# Mutating an antibody Fv against a Campylobacterota cytochrome c

The target was a cytochrome c from Campylobacterota, possibly one domain of a longer protein. Its binding site was a largely helical, lysine-rich surface with adjoining loops.

Target sequence: MKKVFNITISTLLGLTLITTTLSADVTKGKKIYNQKLKAKCGISGKNFAIKHSQDEWEEIYDSGKLNDEIKKICHGSSIDEKSLPHIYDFAYENANDS

Starting Fv: VH: QVQLQQPGTDLVKPGASVKLSCKASGYDLIYALMHWVKQRPGQGLEWIGNIFLYDGYTNQNEKFKNKATLTVDKSSSTAYMHLSSLTSEDSAVYYCAIDDFLLIYWGQGTTLTVSS VL: DIVMTQSQKFMSTSVGDRVSVTCKASQNIRGDLAWYQQKPGQSPKALIYSASKRHSGVPDRFTGSGSGTDFTLTISDVQSEDLTEYFCEQQYTVFATFGGGTKLEIK

This is the structural model for those sequences.
Amino acid sequence: MKKVFNITISTLLGLTLITTTLSADVTKGKKIYNQKLKAKCGISGKNFAIKHSQDEWEEIYDSGKLNDEIKKICHGSSIDEKSLPHIYDFAYENANDS
Amino acid sequence: QVQLQQPGTDLVKPGASVKLSCKASGYDLIYALMHWVKQRPGQGLEWIGNIFLYDGYTNQNEKFKNKATLTVDKSSSTAYMHLSSLTSEDSAVYYCAIDDFLLIYWGQGTTLTVSS
Amino acid sequence: DIVMTQSQKFMSTSVGDRVSVTCKASQNIRGDLAWYQQKPGQSPKALIYSASKRHSGVPDRFTGSGSGTDFTLTISDVQSEDLTEYFCEQQYTVFATFGGGTKLEIK
């Protein structure tokens, strides 16, 4: 099951309901992996993603452990918090059971 | 579509150095990792290391850190492996390979012969 | 270092048979195991990734299985072109290591 971040911001200012959906995008996650992690991880994005099943990636992400897992796979490298949802979507979509 | 071009053979003397090349061509490989693999006659495969074509960052097998130096010319998409202080133990086929998501590409290998 | 062991260097089989090539890792590598085929005078060709996933274009008769430390490549309905050499590779660490190879020969 693909996880999509939906952050609904209901303005309590009265006149507008603004819905902001953060779109975790596989293409964006792949680009971030290539630019920030691939060299230090020493493995392709595919080899990174197939380290876990979709359920395992979801549990890692939902428990707040994704950067810990990145450090484990990539020998101490981590990534900024804004990038984590995109890395998660990339990893989930390309997991070893997908 | 993606092709890795390696010279077919190279003959060198003991004690010398050699610089093996692997030119990648095809569609955009700017974020590719180029791997180098050694295969001695009748033996299995040994991973030497890889290099990120974009910025030259390397990951290398400790066994080869004093033998092989990996570099890249980003503008020509050509990876190089410099082998130093050659002995007969270095006689092997050397492959370059790219592992790009769902697609695996191998060069045809360079047969290096170290002989007087 | 993760040592990958293919205990049988040679195996005899016949066209039409089912044969299993084994590979053992010196430590748990989960499912991070690939299989390669190499014909004489050729570079390796990728068959299996993630222990059990076939690469594109690989015939259904090639099946990978196992996890942890014990892995198997099974070839059902062996064809003449399959009588060649097979290597496993661990992809658990950046420092990839290969098994010593298993050559399938005609019985």
């Amino acid at each position: 099951m693909k996880k999509v971040f939906n952050i609904t911001i209901s303005t309590l200012l009265g006149l507008t309901l603004i819905t902001t959906t953060l779109s975790a995008d596989v293409t964006k996650g792949k680009k971030i992996y290539n630019q920030k992690l691939k060299a230090k991880c020493g493995i392709s994005g595919k080899n990174f993603a197939i380290k876990h099943s979709q359920d395992e990636w979801e549990e890692i992400y939902d428990s707040g452990k994704l950067n810990d897992e990145i450090k484990k796979i990539c020998h101490g490298s981590s990534i900024d918090e804004k990038s984590l949802p995109h890395i998660y979507d990339f990893a989930y979509e390309n997991a070893n059971d997908s | 579509q993606v092709q890795l071009q390696q010279p077919g053979t190279d003959l060198v003397k003991p004690g010398a150095s050699v610089k093996l090349s692997c030119k990648a061509s095809g569609y955009d490989l700017i974020y590719a990792l180029m791997h180098w693999v050694k295969q001695r006659p009748g033996q299995g495969l040994e991973w030497i290391g890889n290099i990120f074509l974009y910025d030259g960052y390397t990951n290398q097998n400790e066994k080869f850190k004093n033998k092989a130096t990996l570099t890249v010319d980003k503008s020509s998409s050509t990876a190089y492996m410099h082998l130093s202080s050659l002995t007969s133990e270095d006689s092997a086929v050397y492959y370059c390979a790219i592992d790009d998501f769902l697609l695996i590409y191998w060069g045809q290998g360079t047969t290096l012969t170290v002989s007087s | 270092d993760i040592v990958m062991t293919q205990s049988q260097k040679f195996m005899s089989t016949s066209v039409g048979d089912r044969v299993s090539v084994t590979c053992k890792a010196s430590q748990n590598i989960r499912g991070d195991l690939a299989w390669y085929q190499q014909k004489p005078g050729q570079s390796p060709k990728a068959l299996i990734y993630s222990a059990s996933k076939r690469h594109s274009g690989v015939p259904d008769r090639f099946t990978g299985s196992g996890s942890g430390t014990d892995f198997t490549l099974t070839i059902s309905d062996v064809q003449s072109e399959d009588l060649t050499e097979y290597f496993c590779e661990q992809q658990y660490t950046v420092f990839a290591t290969f098994g010593g190879g298993t050559k399938l020969e005609i019985k």

Residues are numbered sequentially along each chain. All structures and changes in binding were computed, not measured. Each mutant was compared with the parent sequence, meaning the best design up to that point.

## Heavy-chain tyrosine 57 to aspartate and phenylalanine 101 to tryptophan

In simulations, this mutant bound far less favorably than the parent sequence. Tyr57 had rested against target Ala39 and Lys40, and Phe101 against target Gly45, Lys46, Phe90 and Asn94. No reliable binding arrangement emerged; losing one ring or enlarging the other could have been responsible.

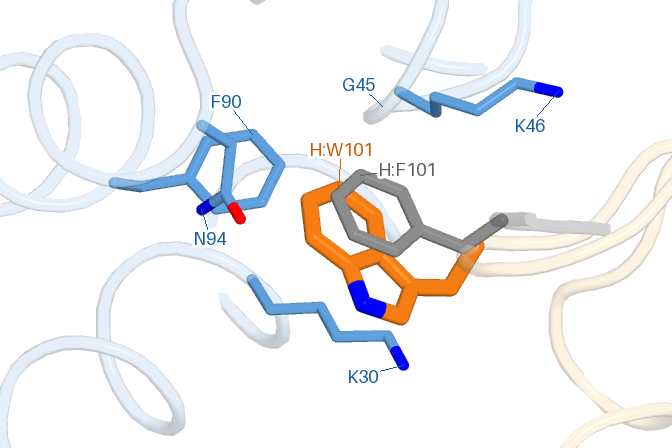
Heavy-chain phenylalanine 101 (old side chain, gray) to tryptophan (new, orange), with target residues including Lys46, Phe90 and Asn94 in blue. These views use one predicted model apiece and draw its polar contacts as dashes; the text goes by what most predictions agree on, which may be fewer bonds.

## Heavy-chain phenylalanine 52 to leucine and light-chain aspartate 32 to glutamine

Once these mutations were made, the predicted interaction was severely undermined. Phe52 had covered target Lys38 and Ala39, while Asp32 formed a salt bridge with target Lys51. The pair removed both a flat ring and a complementary charge, and the complex could not be modelled confidently.

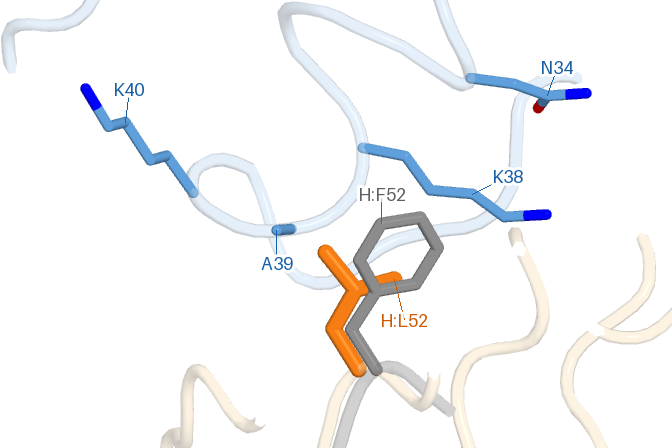
Heavy-chain phenylalanine 52 to leucine, overlaid on the earlier pose near target Lys38 and Ala39.

## Heavy-chain methionine 34 to isoleucine

The prediction for isoleucine was a gain in binding. Neither side chain, in CDR-H1, steadily touched the target, suggesting an indirect effect on loop positioning. Heavy-chain Asp99 gained hydrogen bonds to target Ser44, although heavy-chain Phe101 and Leu102 lost contacts. Ile34 was carried forward.

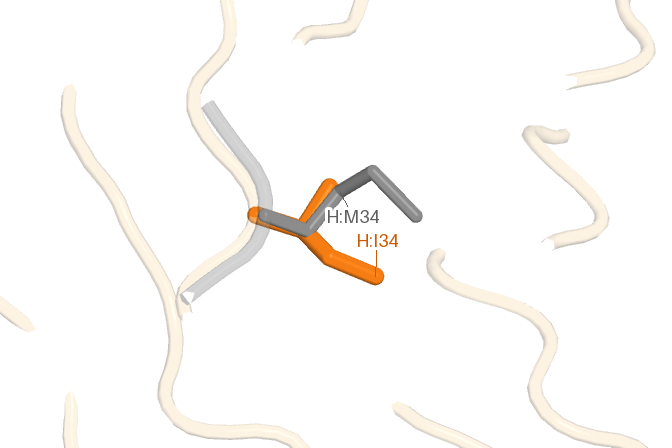
Heavy-chain methionine 34 to isoleucine, with no target residue near enough to draw.

## Heavy-chain leucine 33 to phenylalanine

This mutation brought a large regression in predicted binding. Leu33 had nestled against target Lys38, Gly42 and Ile43. The mutant had no dependable pose, perhaps because the larger, rigid ring fitted that patch poorly.

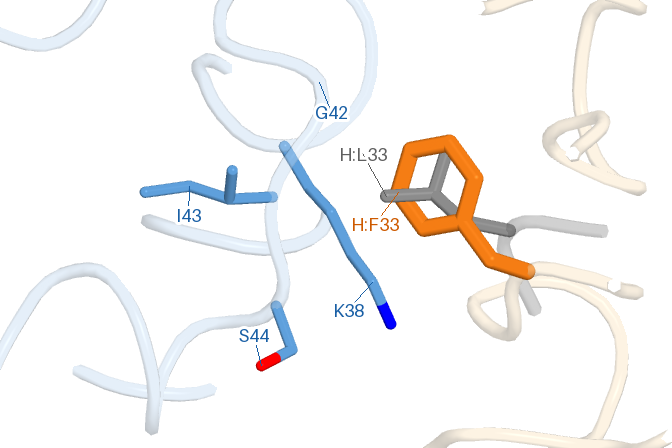
Heavy-chain leucine 33 to phenylalanine, beside target Lys38, Gly42 and Ile43.

## Heavy-chain leucine 33 to phenylalanine and aspartate 99 to glutamine

Relative to the parent sequence, computed binding deteriorated sharply. Asp99, in CDR-H3, had hydrogen-bonded to target Ser44 and Asn47. The pose was again uncertain, but Phe33 alone had done as much, so the effect of glutamine remained unknown.

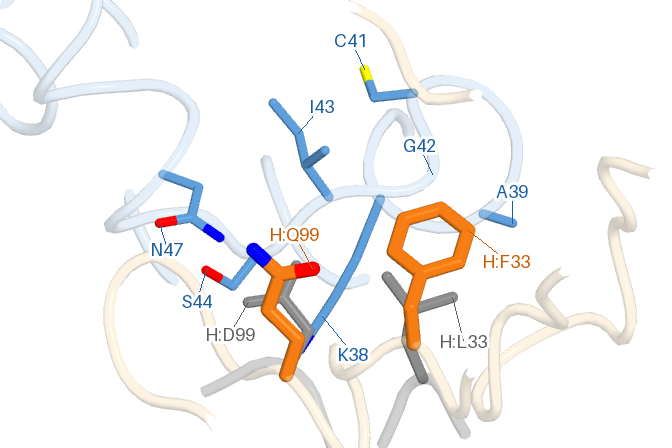
Heavy-chain leucine 33 to phenylalanine and aspartate 99 to glutamine, overlaid on the earlier pose near target Ile43, Ser44 and Asn47.

## Heavy-chain threonine 58 to valine and light-chain histidine 55 to tyrosine

In this mutant, predicted recognition of the target was better. Tyr55 hydrogen-bonded to target Lys46, where the shorter histidine had made no steady contact. Heavy-chain Asp99 also gained a salt bridge to that lysine. Position 58 had no lasting target contact before or after, but an indirect contribution could not be excluded. Both mutations were kept.

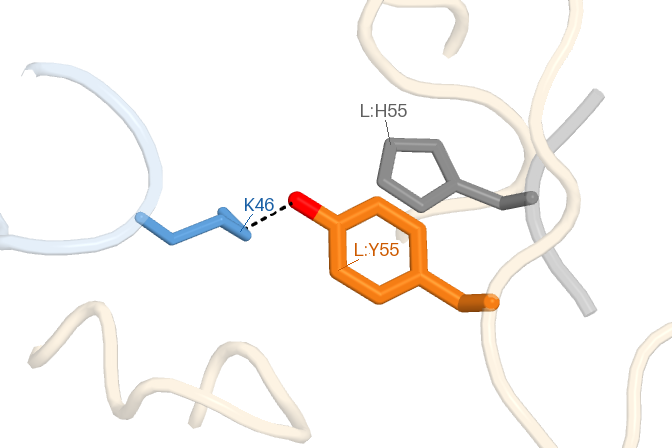
Light-chain histidine 55 to tyrosine, beside target Lys46.

## Heavy-chain tyrosine 57 to aspartate and light-chain valine 94 to serine

The modelled mutant bound much less favorably than the parent sequence. Small polar residues replaced the ring against target Ala39 and Lys40 and the valine against target Gly42 and His75. No trustworthy pose remained, plausibly through lost packing, though neither mutation was tested alone.

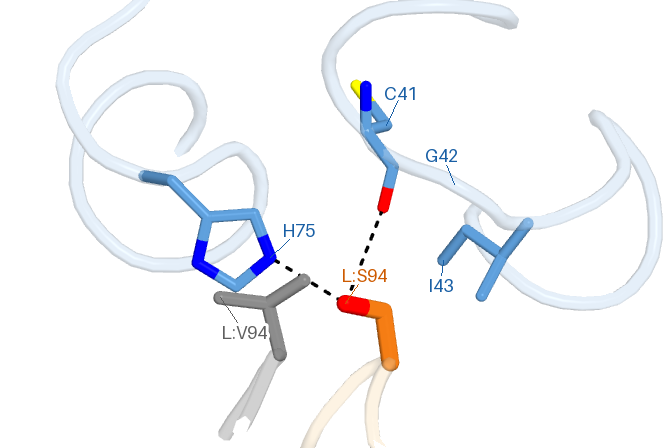
Light-chain valine 94 to serine, near target Gly42, Ile43 and His75.

## Heavy-chain aspartate 99 to tyrosine and phenylalanine 101 to histidine

With these mutations, the computed interaction was greatly weakened. Tyrosine removed the charge paired with target Lys46, while histidine offered a smaller, more polar ring where Phe101 had touched target Lys30, Gly45, Lys46, Phe90 and Asn94. The mutant could not be placed reliably, and either change might have explained it.

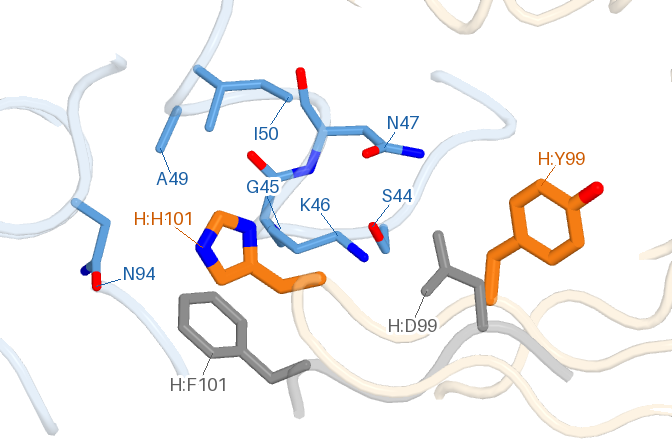
Heavy-chain aspartate 99 to tyrosine and phenylalanine 101 to histidine, overlaid on the earlier pose near target Ser44, Lys46 and Asn94.

## Light-chain tyrosine 49 to histidine and lysine 53 to glutamine

The binding forecast for this pair was a loss. Framework Tyr49 had lain against target Lys46 and Ile50, whereas histidine only grazed the lysine. Gln53 lost the hydrogen bond that Lys53 had made to the target Asn96 backbone. Both replacements were shorter and may have lacked the reach.

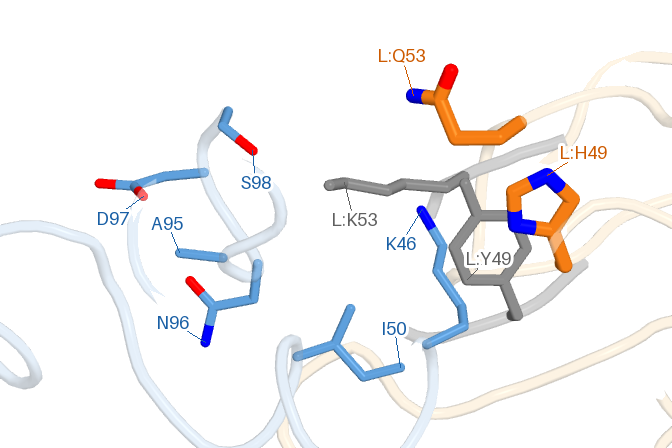
Light-chain tyrosine 49 to histidine and lysine 53 to glutamine, near target Lys46, Ile50 and Asn96.

## Heavy-chain leucine 33 to phenylalanine, with valine 58 and light-chain tyrosine 55 present

In this background, phenylalanine was a step back in predicted binding. The ring retained leucine's partners, target Lys38, Gly42 and Ile43. However, heavy-chain Asp99 lost its bonds to target Ser44 and Lys46, while heavy-chain Asp100 paired with target Lys38. The altered shape apparently disturbed neighboring CDR-H3.

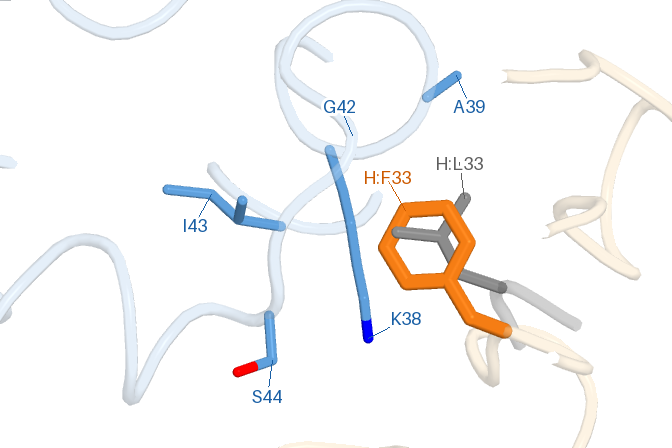
Heavy-chain leucine 33 to phenylalanine, near target Lys38, Gly42, Ile43 and Ser44.

## Heavy-chain leucine 33 to isoleucine

Compared with the parent sequence, predicted binding fell steeply. Isoleucine touched the same target residues, yet heavy-chain Asp99 again lost its salt bridge to target Lys46. Because isoleucine matches leucine in size but branches nearer the backbone, shape seemed to matter beyond bulk alone.

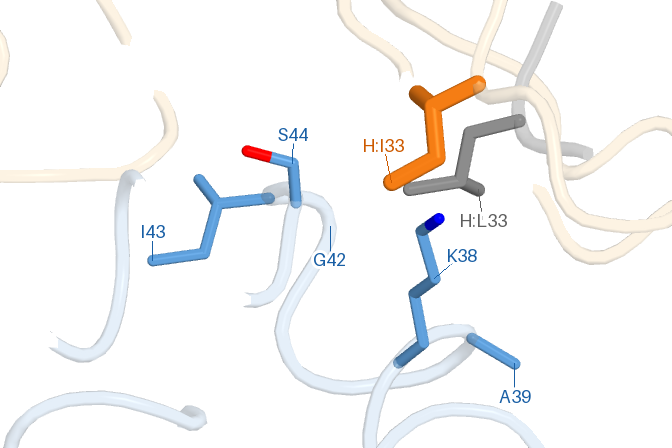
Heavy-chain leucine 33 to isoleucine, near target Lys38, Gly42 and Ile43.

## Heavy-chain asparagine 59 to histidine and light-chain glycine 31 to leucine

Modelled recognition was better in this mutant. Asn59 had hydrogen-bonded to the target Ala39 backbone; histidine bonded to the Lys40 backbone instead and packed against target Lys40 and Gly42. Leu31 reached target Asn96, which glycine had not. Either added surface could have helped, and both mutations entered the parent sequence.

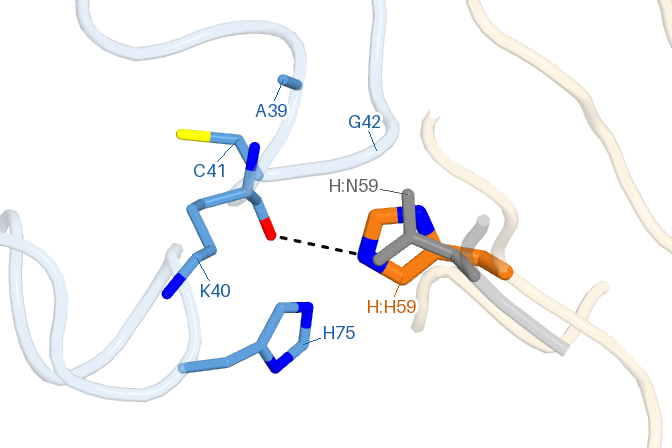
Heavy-chain asparagine 59 to histidine, near target Ala39, Lys40 and Gly42.

## Heavy-chain asparagine 50 to serine and leucine 102 to alanine

In simulations, this mutant bound about as favorably as the parent sequence. Ser50 lost asparagine's hydrogen bond to the target Gly42 backbone, and Ala102 no longer reached target Lys46. New bonds from heavy-chain Asp99 and Asp100 to target Ser44 may have compensated. The parent sequence was retained.

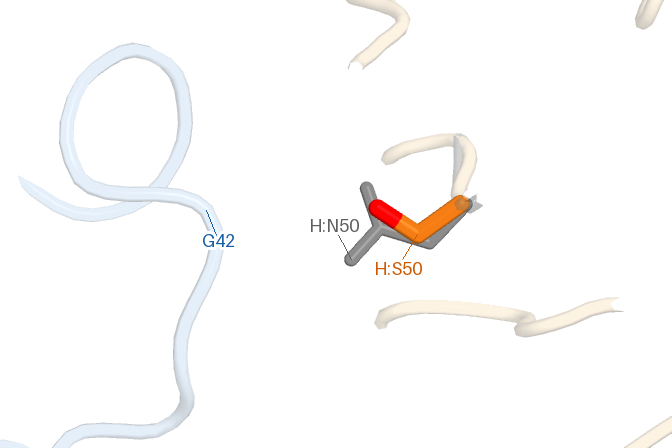
Heavy-chain asparagine 50 to serine, beside target Gly42.

## Heavy-chain leucine 33 to arginine and light-chain aspartate 32 to tyrosine

After these mutations, the predicted interaction was badly undermined. Arginine introduced positive charge where leucine had touched target Lys38 and Ile43, and tyrosine removed the acid paired with target Lys51. Both seemed ill suited to a lysine-rich surface, but no credible pose emerged to check this.

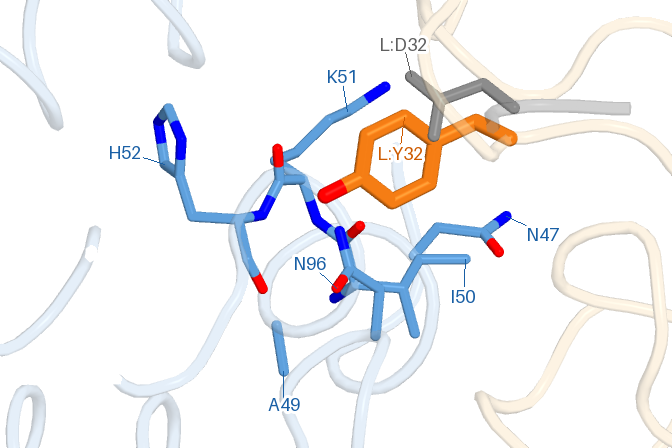
Light-chain aspartate 32 to tyrosine, overlaid on the earlier pose near target Ile50 and Lys51.

## Heavy-chain alanine 32 to proline and light-chain tyrosine 55 to lysine

The computed verdict was a loss of binding. Lys55 gave up tyrosine's hydrogen bond to target Lys46, which it may have repelled. Pro32 brushed target Lys38, where alanine had made no steady contact. Adjacent heavy-chain Tyr31 lost target Asn34 and Gln35, suggesting that proline had reshaped CDR-H1.

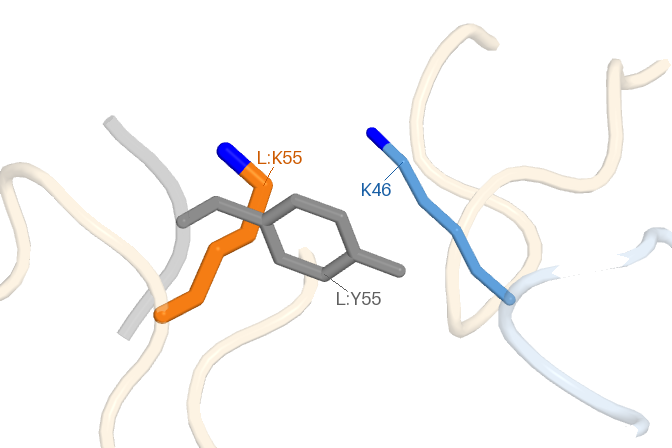
Light-chain tyrosine 55 to lysine, beside target Lys46.

## Heavy-chain phenylalanine 52 to histidine and histidine 59 to asparagine

This pair was a regression in predicted binding. The smaller ring at position 52 kept target Ala39 but lost Lys38. Asn59 returned to the target Ala39 backbone, giving up histidine's packing against target Lys40 and Gly42. Reduced coverage at either CDR-H2 position could have been the cause.

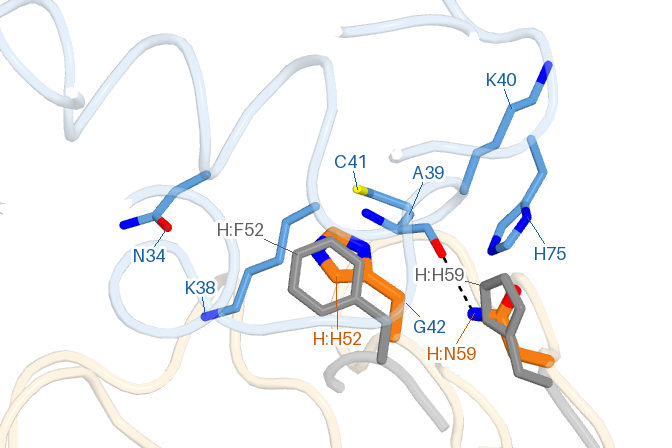
Heavy-chain phenylalanine 52 to histidine and histidine 59 to asparagine, near target Lys38, Ala39, Lys40 and Gly42.

## Heavy-chain histidine 59 to glycine

Against the parent sequence, modelled binding deteriorated greatly. Glycine kept none of histidine's contacts with target Lys40 and Gly42, and light-chain Leu31, Tyr92 and Val94 also lost contacts. This single mutation suggested that the side chain helped seat both chains.

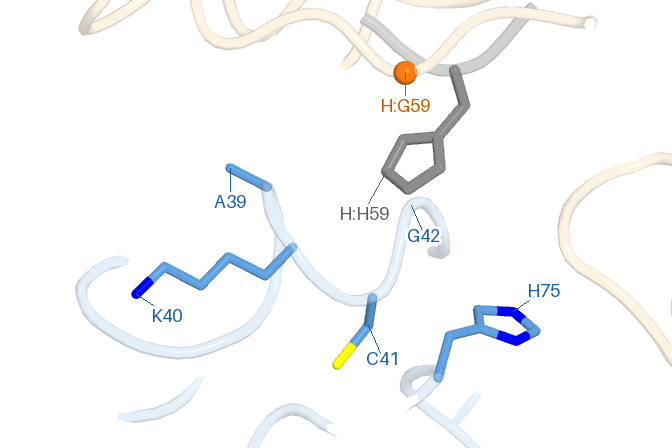
Heavy-chain histidine 59 to glycine, near target Lys40 and Gly42.

## Heavy-chain leucine 33 to histidine and aspartate 55 to alanine

Predicted recognition was far poorer in this mutant. His33 touched target Lys38 and Gly42 but lost leucine's hydrophobic partner, target Ile43. Ala55 surrendered only a faint contact with target Ala39. Earlier results pointed toward position 33, although this pair could not establish that.

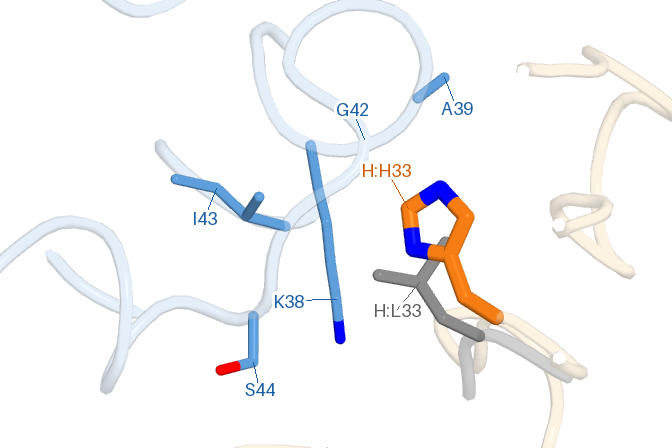
Heavy-chain leucine 33 to histidine, near target Lys38, Gly42 and Ile43.

## The final design and the target's preferences

The best design carried heavy-chain Ile34, Val58 and His59 with light-chain Leu31 and Tyr55. Its interface was modelled confidently, and its predicted binding was far better than that of the starting Fv.

Final Fv: VH: QVQLQQPGTDLVKPGASVKLSCKASGYDLIYALIHWVKQRPGQGLEWIGNIFLYDGYVHQNEKFKNKATLTVDKSSSTAYMHLSSLTSEDSAVYYCAIDDFLLIYWGQGTTLTVSS VL: DIVMTQSQKFMSTSVGDRVSVTCKASQNIRLDLAWYQQKPGQSPKALIYSASKRYSGVPDRFTGSGSGTDFTLTISDVQSEDLTEYFCEQQYTVFATFGGGTKLEIK

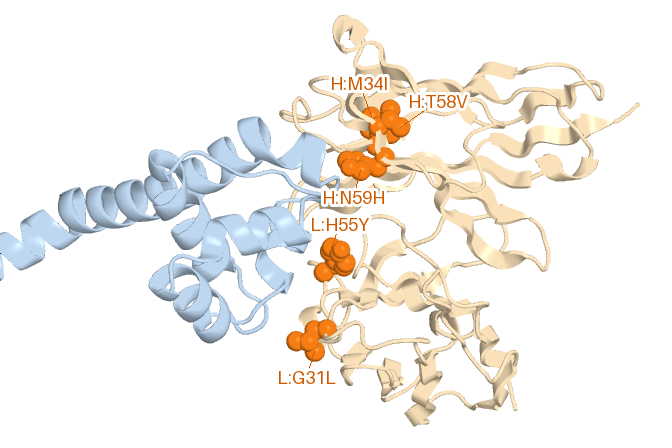
The final complex, with the target pale blue, the binder pale orange and mutated side chains as orange spheres.

Along target Lys38 to Ile43, the predictions favored leucine at heavy-chain 33 and a side chain able to pack and bond to backbone, such as histidine, at heavy-chain 59. Heavy-chain Ile34 helped without touching the target.

Evidence from paired mutations, and therefore less certain, favored keeping heavy-chain Phe52, Tyr57 and Phe101 and light-chain Tyr49, whose rings lay against target lysines, along with light-chain Val94. It also favored heavy-chain Asp99 by target Ser44, light-chain Asp32 opposite Lys51, light-chain Tyr55 bonding to Lys46, and light-chain Leu31 and Lys53 reaching Asn96. Heavy-chain positions 50 and 102 tolerated being shortened together.

The predictions argued against every tested replacement of heavy-chain Leu33, against glycine at heavy-chain 59, and against combinations that removed these rings or acids or placed positive charge beside the target's lysines.